# Side-chain changes in a nanobody against CheW

Target, the chemotaxis protein CheW from Noviherbaspirillum: MDSANSSREASAALSHTPQISPDRAARRARMRDFQTHLVDRMHAARSGADAHVNGLAVVIGGSRYLLDLKQAGEITTVGAITGVPLTADWFLGLSNLRGNLISIIDLARFQGGESTVIEKDSRVVAFAPALGFNCGLLVSRVLGLRNVAEMTLKNPAAAADNPPWLARHYVDQEAQDWTELDLSLITQDSRFLHVGS

Starting nanobody, numbered sequentially along the chain: QVQLVESGGGVVQAGGSLRLSCAASGSLFGDYIMAWYRQAPGNVRRLVAAILSGDDTTNYEDSVRGRFTISRDNAENTVSLQMNSLKPEDTAIYYCNVNNLLRGLSANYQSWGQGTQVTVSS

The two are predicted to dock like this:
Amino acid sequence: MDSANSSREASAALSHTPQISPDRAARRARMRDFQTHLVDRMHAARSGADAHVNGLAVVIGGSRYLLDLKQAGEITTVGAITGVPLTADWFLGLSNLRGNLISIIDLARFQGGESTVIEKDSRVVAFAPALGFNCGLLVSRVLGLRNVAEMTLKNPAAAADNPPWLARHYVDQEAQDWTELDLSLITQDSRFLHVGS
Amino acid sequence: QVQLVESGGGVVQAGGSLRLSCAASGSLFGDYIMAWYRQAPGNVRRLVAAILSGDDTTNYEDSVRGRFTISRDNAENTVSLQMNSLKPEDTAIYYCNVNNLLRGLSANYQSWGQGTQVTVSS
């Protein structure tokens, strides 16, 4: 009679074990809430409600970048992309962002790295309209806002070798490296402006 | 400066067809997109269809895919929109546009036509 209890107890234990632990589910819920409200936080930071310098933190090609909030526009999921023949491989093509065509740029590939894999966490960060470019960056993740005042500016090494749009580098309190990406300067880069191959 | 002239708008019954045409004059710049946008009453202007300068690659709004066909005539610098199986919700002012692939929000790299009215009666 007791061997049947062992089988039912094993089955009951399996049925009571969640597919996702409560701690993991709680972390996912907090991450979704953070990302859901990111647009509001960006608006507050742009308006000067926060006296600290904030940047939009993103991952491109496995590296961490900071975008100026006046240069970053709308953040959206990655929609369908229409490829454009005879263009460079970092020019992914055209996407329809709520009725407007936007050119999708793979900055990782533009810098000579591997092409960015589009996954669930991938996003498009549009250039702010004031820049005059109907472009968006394909990023692997959006990490939210970071306060640059809490980071340490690194001594620029071999600044002559870096393109001007990657001018400043920082280290945060967790020893992670960050690179400031200046979209207003990338729009002046001659290689960026010549998408034809 | 590129100037755009649209034609072919009008009134048509649901299920009917119209063909819009847009002629471009002046110097076209670099790699460009010719497109049709539409603006329904009370709404913002939105893309309908686009075609690239080099190889006739096209992009369509989902609601018109399979019903509308954009085409380009390189010799005459014209873009056309064949609109079949028209529905009342296709009623709008249709605008021809040309813009640069990258700089399409800069005034020197974008031009608009004056628009042509399409009205689809039920």

The site is largely hydrophobic. CheW's T82, V84 and P85 form a loop facing the nanobody's CDR2, and its strand residues L94 and L101 meet CDR1. CDR3 covers a patch of CheW's F91, F133, C135, F192 and V195, while the framework hydrogen-bonds to the target backbone at R98 and G99.

All structures and binding outcomes here are computer predictions, not measurements. Each variant is built on, and compared with, the incumbent, the best design so far. Changed residues always belong to the nanobody, and the residues they touch to CheW.

## L52→I + T57→S + A107→I

In CDR2, L52 rests on CheW's V84 and T57 on P85; A107 in CDR3 has no steady partner. The variant scores above the starting design and becomes the incumbent.

I52 reaches both T82 and V84, while S57 only grazes T82. I107 lies against G132, F133 and N134, with a backbone hydrogen bond to G132. The pose shifts, and the nanobody's L105 takes over the hydrophobic patch from its L102. Added nonpolar contact plausibly helps, but no single change can take the credit.

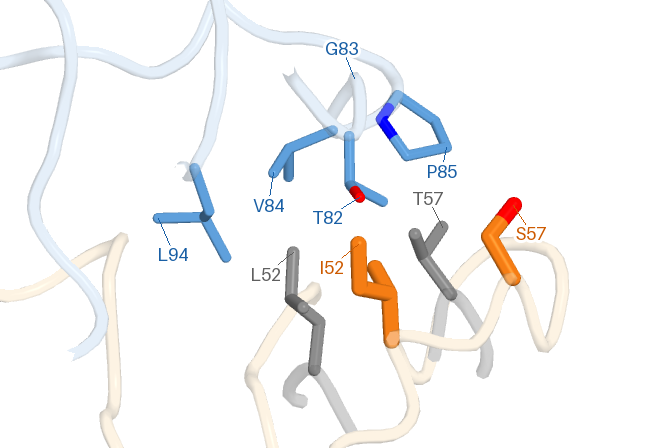
L52→I and T57→S near CheW's T82, V84 and P85, with old side chains gray, new ones orange and target residues blue. These views use one predicted model apiece and draw its polar contacts as dashes; the text goes by what most predictions agree on, which may be fewer bonds.

## L102→V + S106→T

In CDR3, L102 now only brushes CheW's G196, and S106 sits against F133. This variant is a much poorer predicted binder.

V102 has no steady contact, T106 hardly meets F133, and the nanobody's L101 leaves CheW's F91. Both new residues branch at the β-carbon, which may disturb the loop's shape.

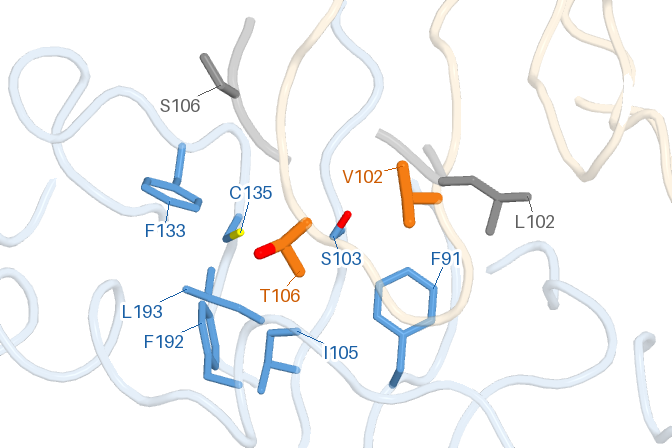
L102→V and S106→T near CheW's F91, F133 and F192, with the old binder laid onto the new pose.

## I33→D + L105→V

I33 in CDR1 contacts CheW's L94, and L105 nestles among F91, F133, C135, F192 and V195. The pair ranks far worse.

The variant cannot be placed confidently, so its contacts are unknown. A carboxylate facing leucine and a shorter side chain in the hydrophobic patch could each be costly.

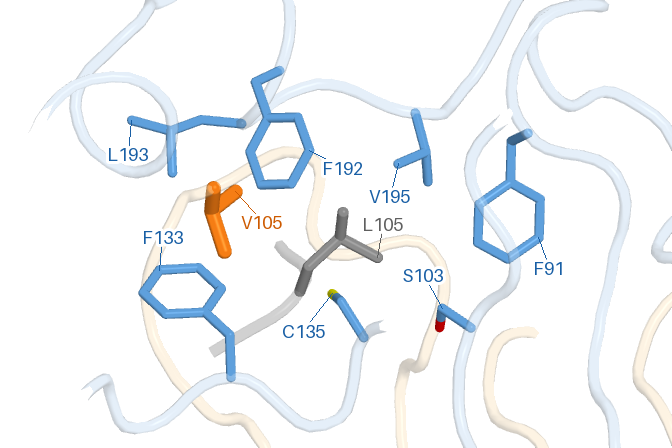
L105→V near CheW's F91, F133, C135 and F192, with the variant laid onto the earlier design's pose.

## D31→E + I52→L

D31 in CDR1 skims CheW's P85 and L86, while I52 spans T82 and V84. The result is far inferior by the score.

E31 just reaches L86, L52 keeps only V84, and the nanobody's L101 again loses F91. Isoleucine's shape may suit this loop better, though these small differences hardly explain so large a drop.

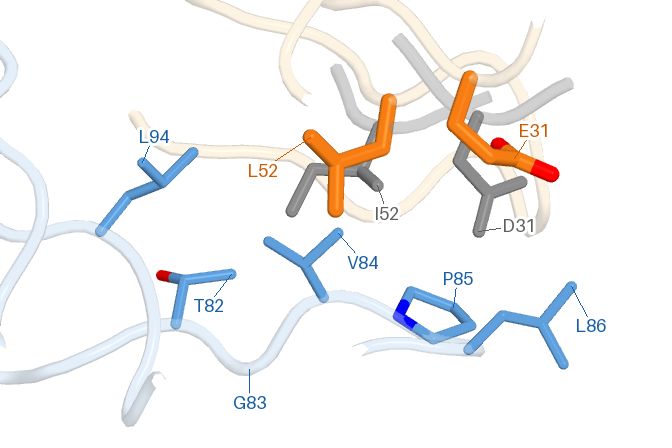
D31→E and I52→L beside CheW's T82, V84, P85 and L86.

## I33→V

I33 leans on CheW's L94. Shortening it by one carbon is predicted to stabilize the complex, and V33 is carried forward.

Valine keeps the L94 contact. The gain belongs to this change alone, but the contacts do not explain it; perhaps the smaller nonpolar group fits more easily.

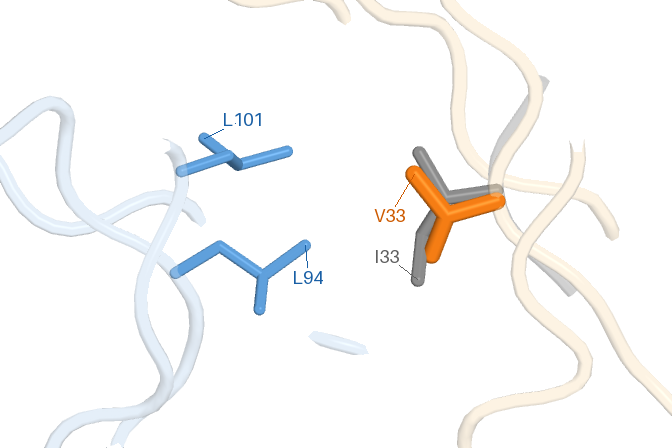
I33→V beside CheW's L94 and L101.

## I52→A + L102→V + R103→T

I52 covers CheW's T82 and V84. In CDR3, L102 lightly touches L86, T87, V195 and G196, and R103 grazes L193. The variant scores far below the incumbent.

In a shifted pose, A52 and V102 make only glancing contacts. T103 hydrogen-bonds to the F192 backbone and meets V195, but the nanobody's L101 and I107 lose F91 and F133, respectively. The lost nonpolar packing probably outweighs the new bond.

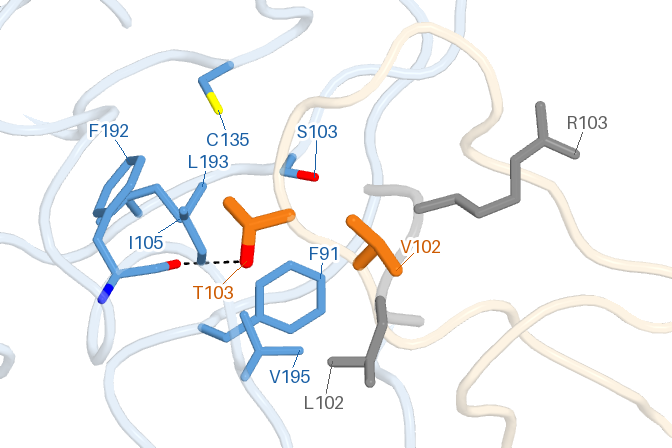
L102→V and R103→T near CheW's F192, L193 and V195, with the old binder laid onto the new pose.

## L101→R + R103→K

The nanobody's L101, in CDR3, lies on CheW's F91 and L94, and R103 is at the edge of L193. The variant ranks about level with the incumbent, which stays.

R101 rests on V84 and hydrogen-bonds to the P85 backbone, while K103 meets H194. The new contacts may offset the old, which suggests that position 101 need not touch F91.

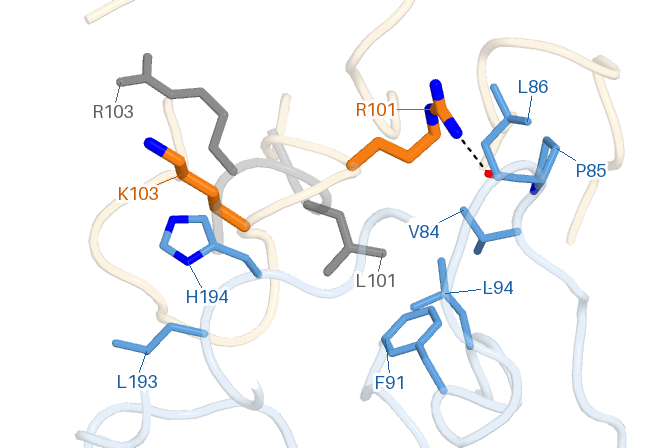
L101→R and R103→K near CheW's V84, P85, F91 and H194.

## T58→S + L105→A

T58 in CDR2 brushes CheW's T82, while L105 occupies the hydrophobic patch. Together the changes are predicted to destabilize the complex greatly.

S58 behaves like threonine. A105 contacts C135 and forms a backbone hydrogen bond with N134, but no longer reaches F91, F133, F192 or V195. The nanobody's L101 and I107 also lose aromatic partners. A methyl group is probably too small for this patch.

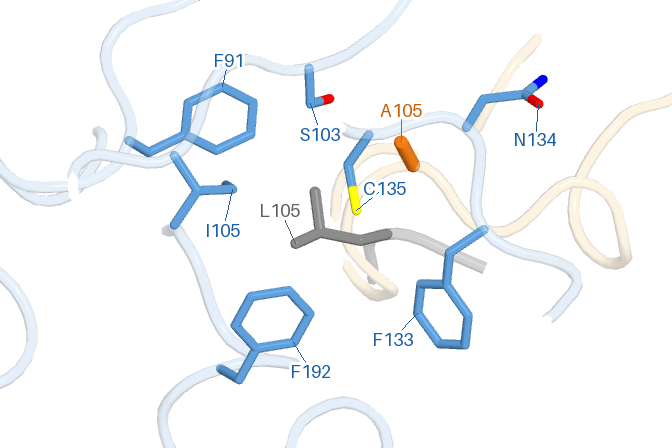
L105→A among CheW's F91, F133, N134, C135 and F192.

## I52→L + L102→T + R103→K

I52 sits on CheW's T82 and V84; L102 and R103 have only marginal contacts. This combination ranks much worse.

L52 keeps both partners this time and K103 still grazes L193, but T102 has no steady contact and the nanobody's N59 loses its hydrogen bond to T82. Every variant that replaces L102 falls sharply, so it may support CDR3's shape, though it is never changed alone.

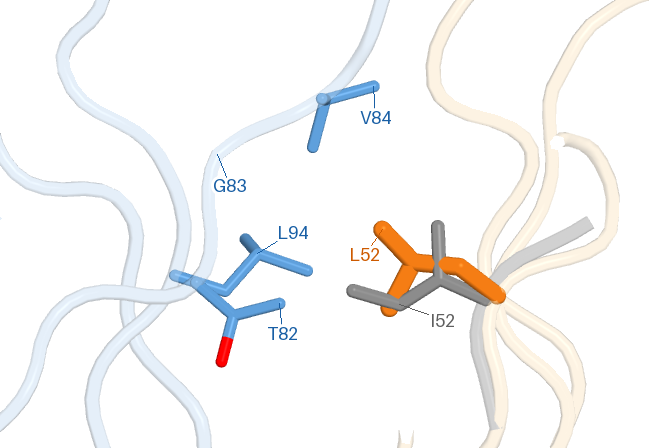
I52→L near CheW's T82 and V84, with the old binder laid onto the new pose.

## I52→V + S57→W + R103→Y

I52 contacts CheW's T82 and V84, with S57 just reaching T82 and R103 just reaching L193. By the score, the variant is greatly inferior.

W57 settles on T82, but V52 scarcely meets V84, Y103 remains peripheral, and the nanobody's L101 loses F91. Aromatic bulk at the rim apparently cannot replace close packing at position 52.

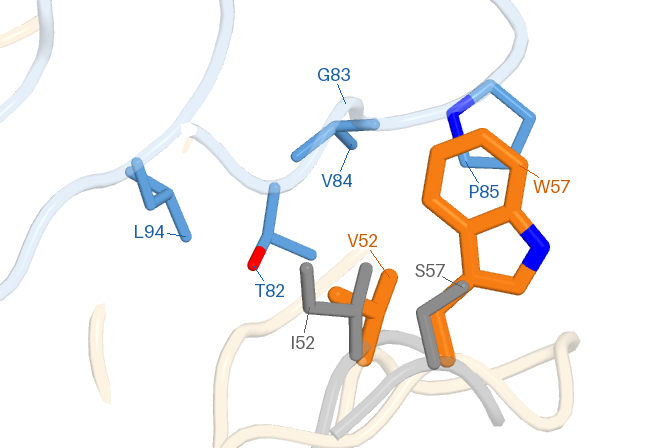
I52→V and S57→W beside CheW's T82, V84 and P85.

## D31→L + G54→V

D31 grazes CheW's L86, and G54 in CDR2 has no steady contact. The variant is a better predicted binder and becomes the incumbent.

L31 lies against V84, and V54 against P85 and L86. Replacing a charge and a glycine with aliphatic side chains likely buries more of this nonpolar loop, although their shares cannot be separated.

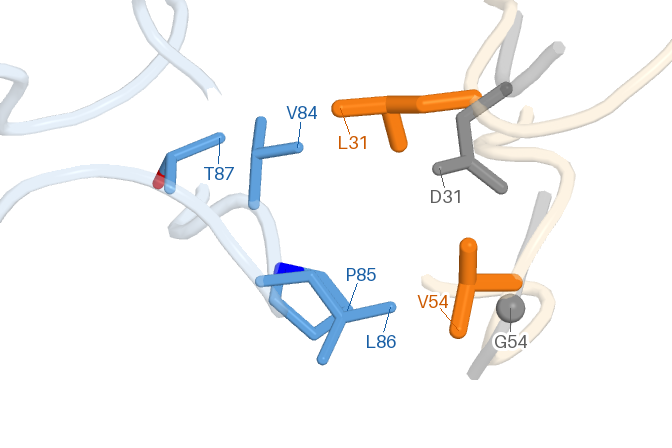
D31→L and G54→V along CheW's V84, P85, L86 and T87.

## N59→T + G104→R + S106→P

N59 in CDR2 hydrogen-bonds to CheW's T82; in CDR3, G104 skims L193 and S106 meets F133. The variant scores below the incumbent.

T59 loses the hydrogen bond, R104 stays marginal, and P106 keeps F133. Elsewhere, the nanobody's L105 loses F133, I107 loses its bond to G132, and framework Y37 loses its bond to the backbone of CheW's L101. Removing glycine and adding proline may both strain CDR3.

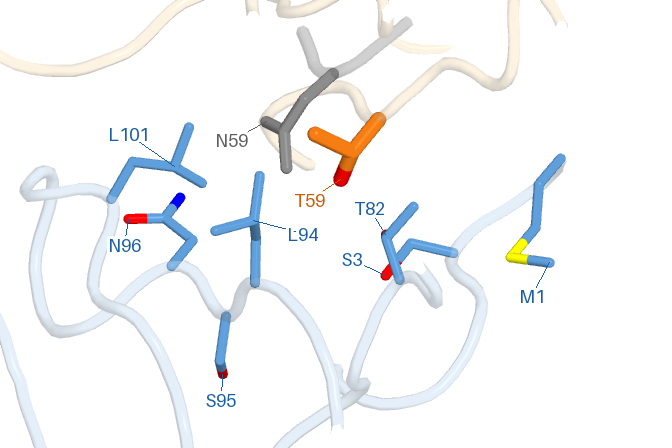
N59→T near CheW's T82, L94 and N96.

## D55→R + G104→Y

D55 in CDR2 rests on CheW's P85, and G104 lies at the fringe of L193. The pair ranks worse.

R55 and Y104 keep the same partners, but the nanobody's Y37 again loses its bond to CheW's L101. Both variants replacing G104 share that loss, hinting that glycine's flexibility helps seat the nanobody; the charge reversal could also contribute.

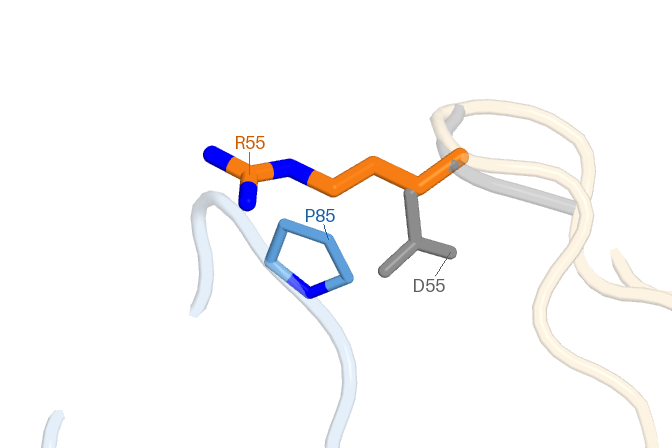
D55→R beside CheW's P85.

## I52→N + L105→D + S106→N

I52 contacts CheW's V84, L105 fills the hydrophobic patch, and S106 adjoins F133. The outcome is a far poorer predicted binder.

The pose moves, N52 only brushes V84 and P85, and neither D105 nor N106 holds a steady contact. The nanobody's L102 picks up V195, but L31 leaves V84 and I107 leaves G132. Polar groups, especially a carboxylate, probably cost too much to desolvate against these surfaces.

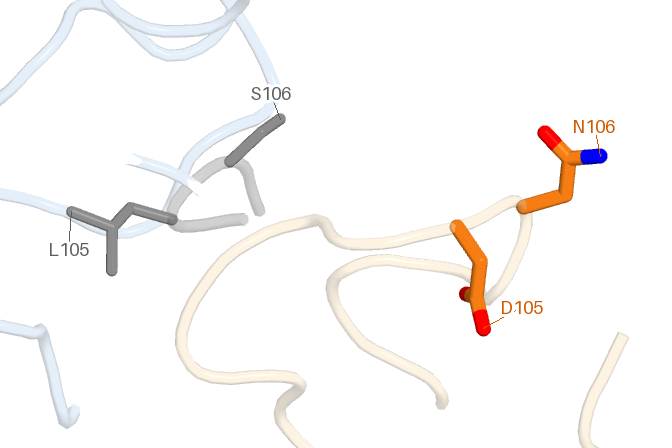
L105→D and S106→N with the old binder laid onto the new pose and no CheW residue close enough to be drawn.

## L105→E + I107→V

L105 sits in the hydrophobic patch, and I107 runs along CheW's G132, F133 and N134. The variant scores far below the incumbent.

In the altered pose, E105 has no steady partner and V107 retains only F133. The nanobody's Y37 hydrogen bond and S106 contact also disappear. Glutamate has more reach than aspartate, but its charge likely suits the patch no better.

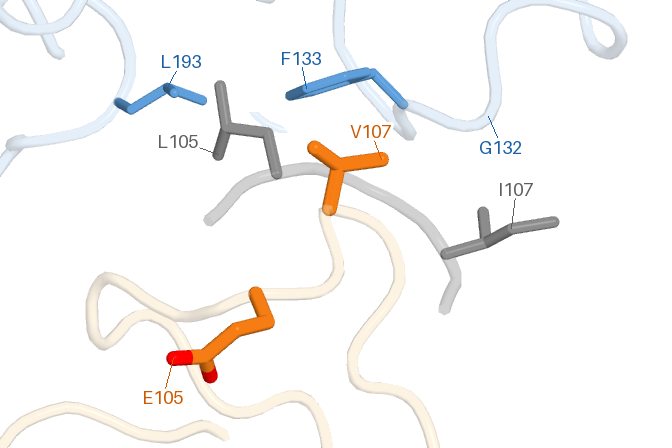
L105→E and I107→V near CheW's G132, F133 and L193, with the old binder laid onto the new pose.

## The final design

The best design carries D31→L + I33→V + L52→I + G54→V + T57→S + A107→I. It ranks far better than the start, with a moderately confident predicted interface.

Final sequence: QVQLVESGGGVVQAGGSLRLSCAASGSLFGLYVMAWYRQAPGNVRRLVAAIISVDDSTNYEDSVRGRFTISRDNAENTVSLQMNSLKPEDTAIYYCNVNNLLRGLSINYQSWGQGTQVTVSS

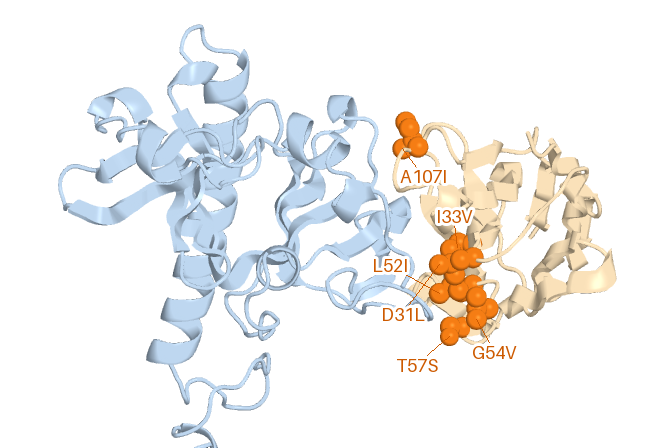
The final complex, with CheW pale blue, the nanobody pale orange and side chains that differ from the start as orange spheres.

## What CheW wants from a binder

The predictions favor aliphatic side chains on two surfaces. In CDR3, they favor leucine at 105 among CheW's F91, F133, C135, F192 and V195, with isoleucine at 107 along G132 to N134. Against CheW's V84 to L86 loop, they favor L31, I52 and V54. Nearby, valine at 33 edges out isoleucine on CheW's L94, the only preference tested in isolation.

Polar anchors accompany this packing: the nanobody's N59 bonds to CheW's T82, and its Y37, R46 and L47 to the target backbone at L101, R98 and G99. The nanobody's positions 101 and 103 appear to tolerate basic residues. The predictions argue against smaller or acidic residues at 105 and, more tentatively, against replacing I52, L102, G104 or S106.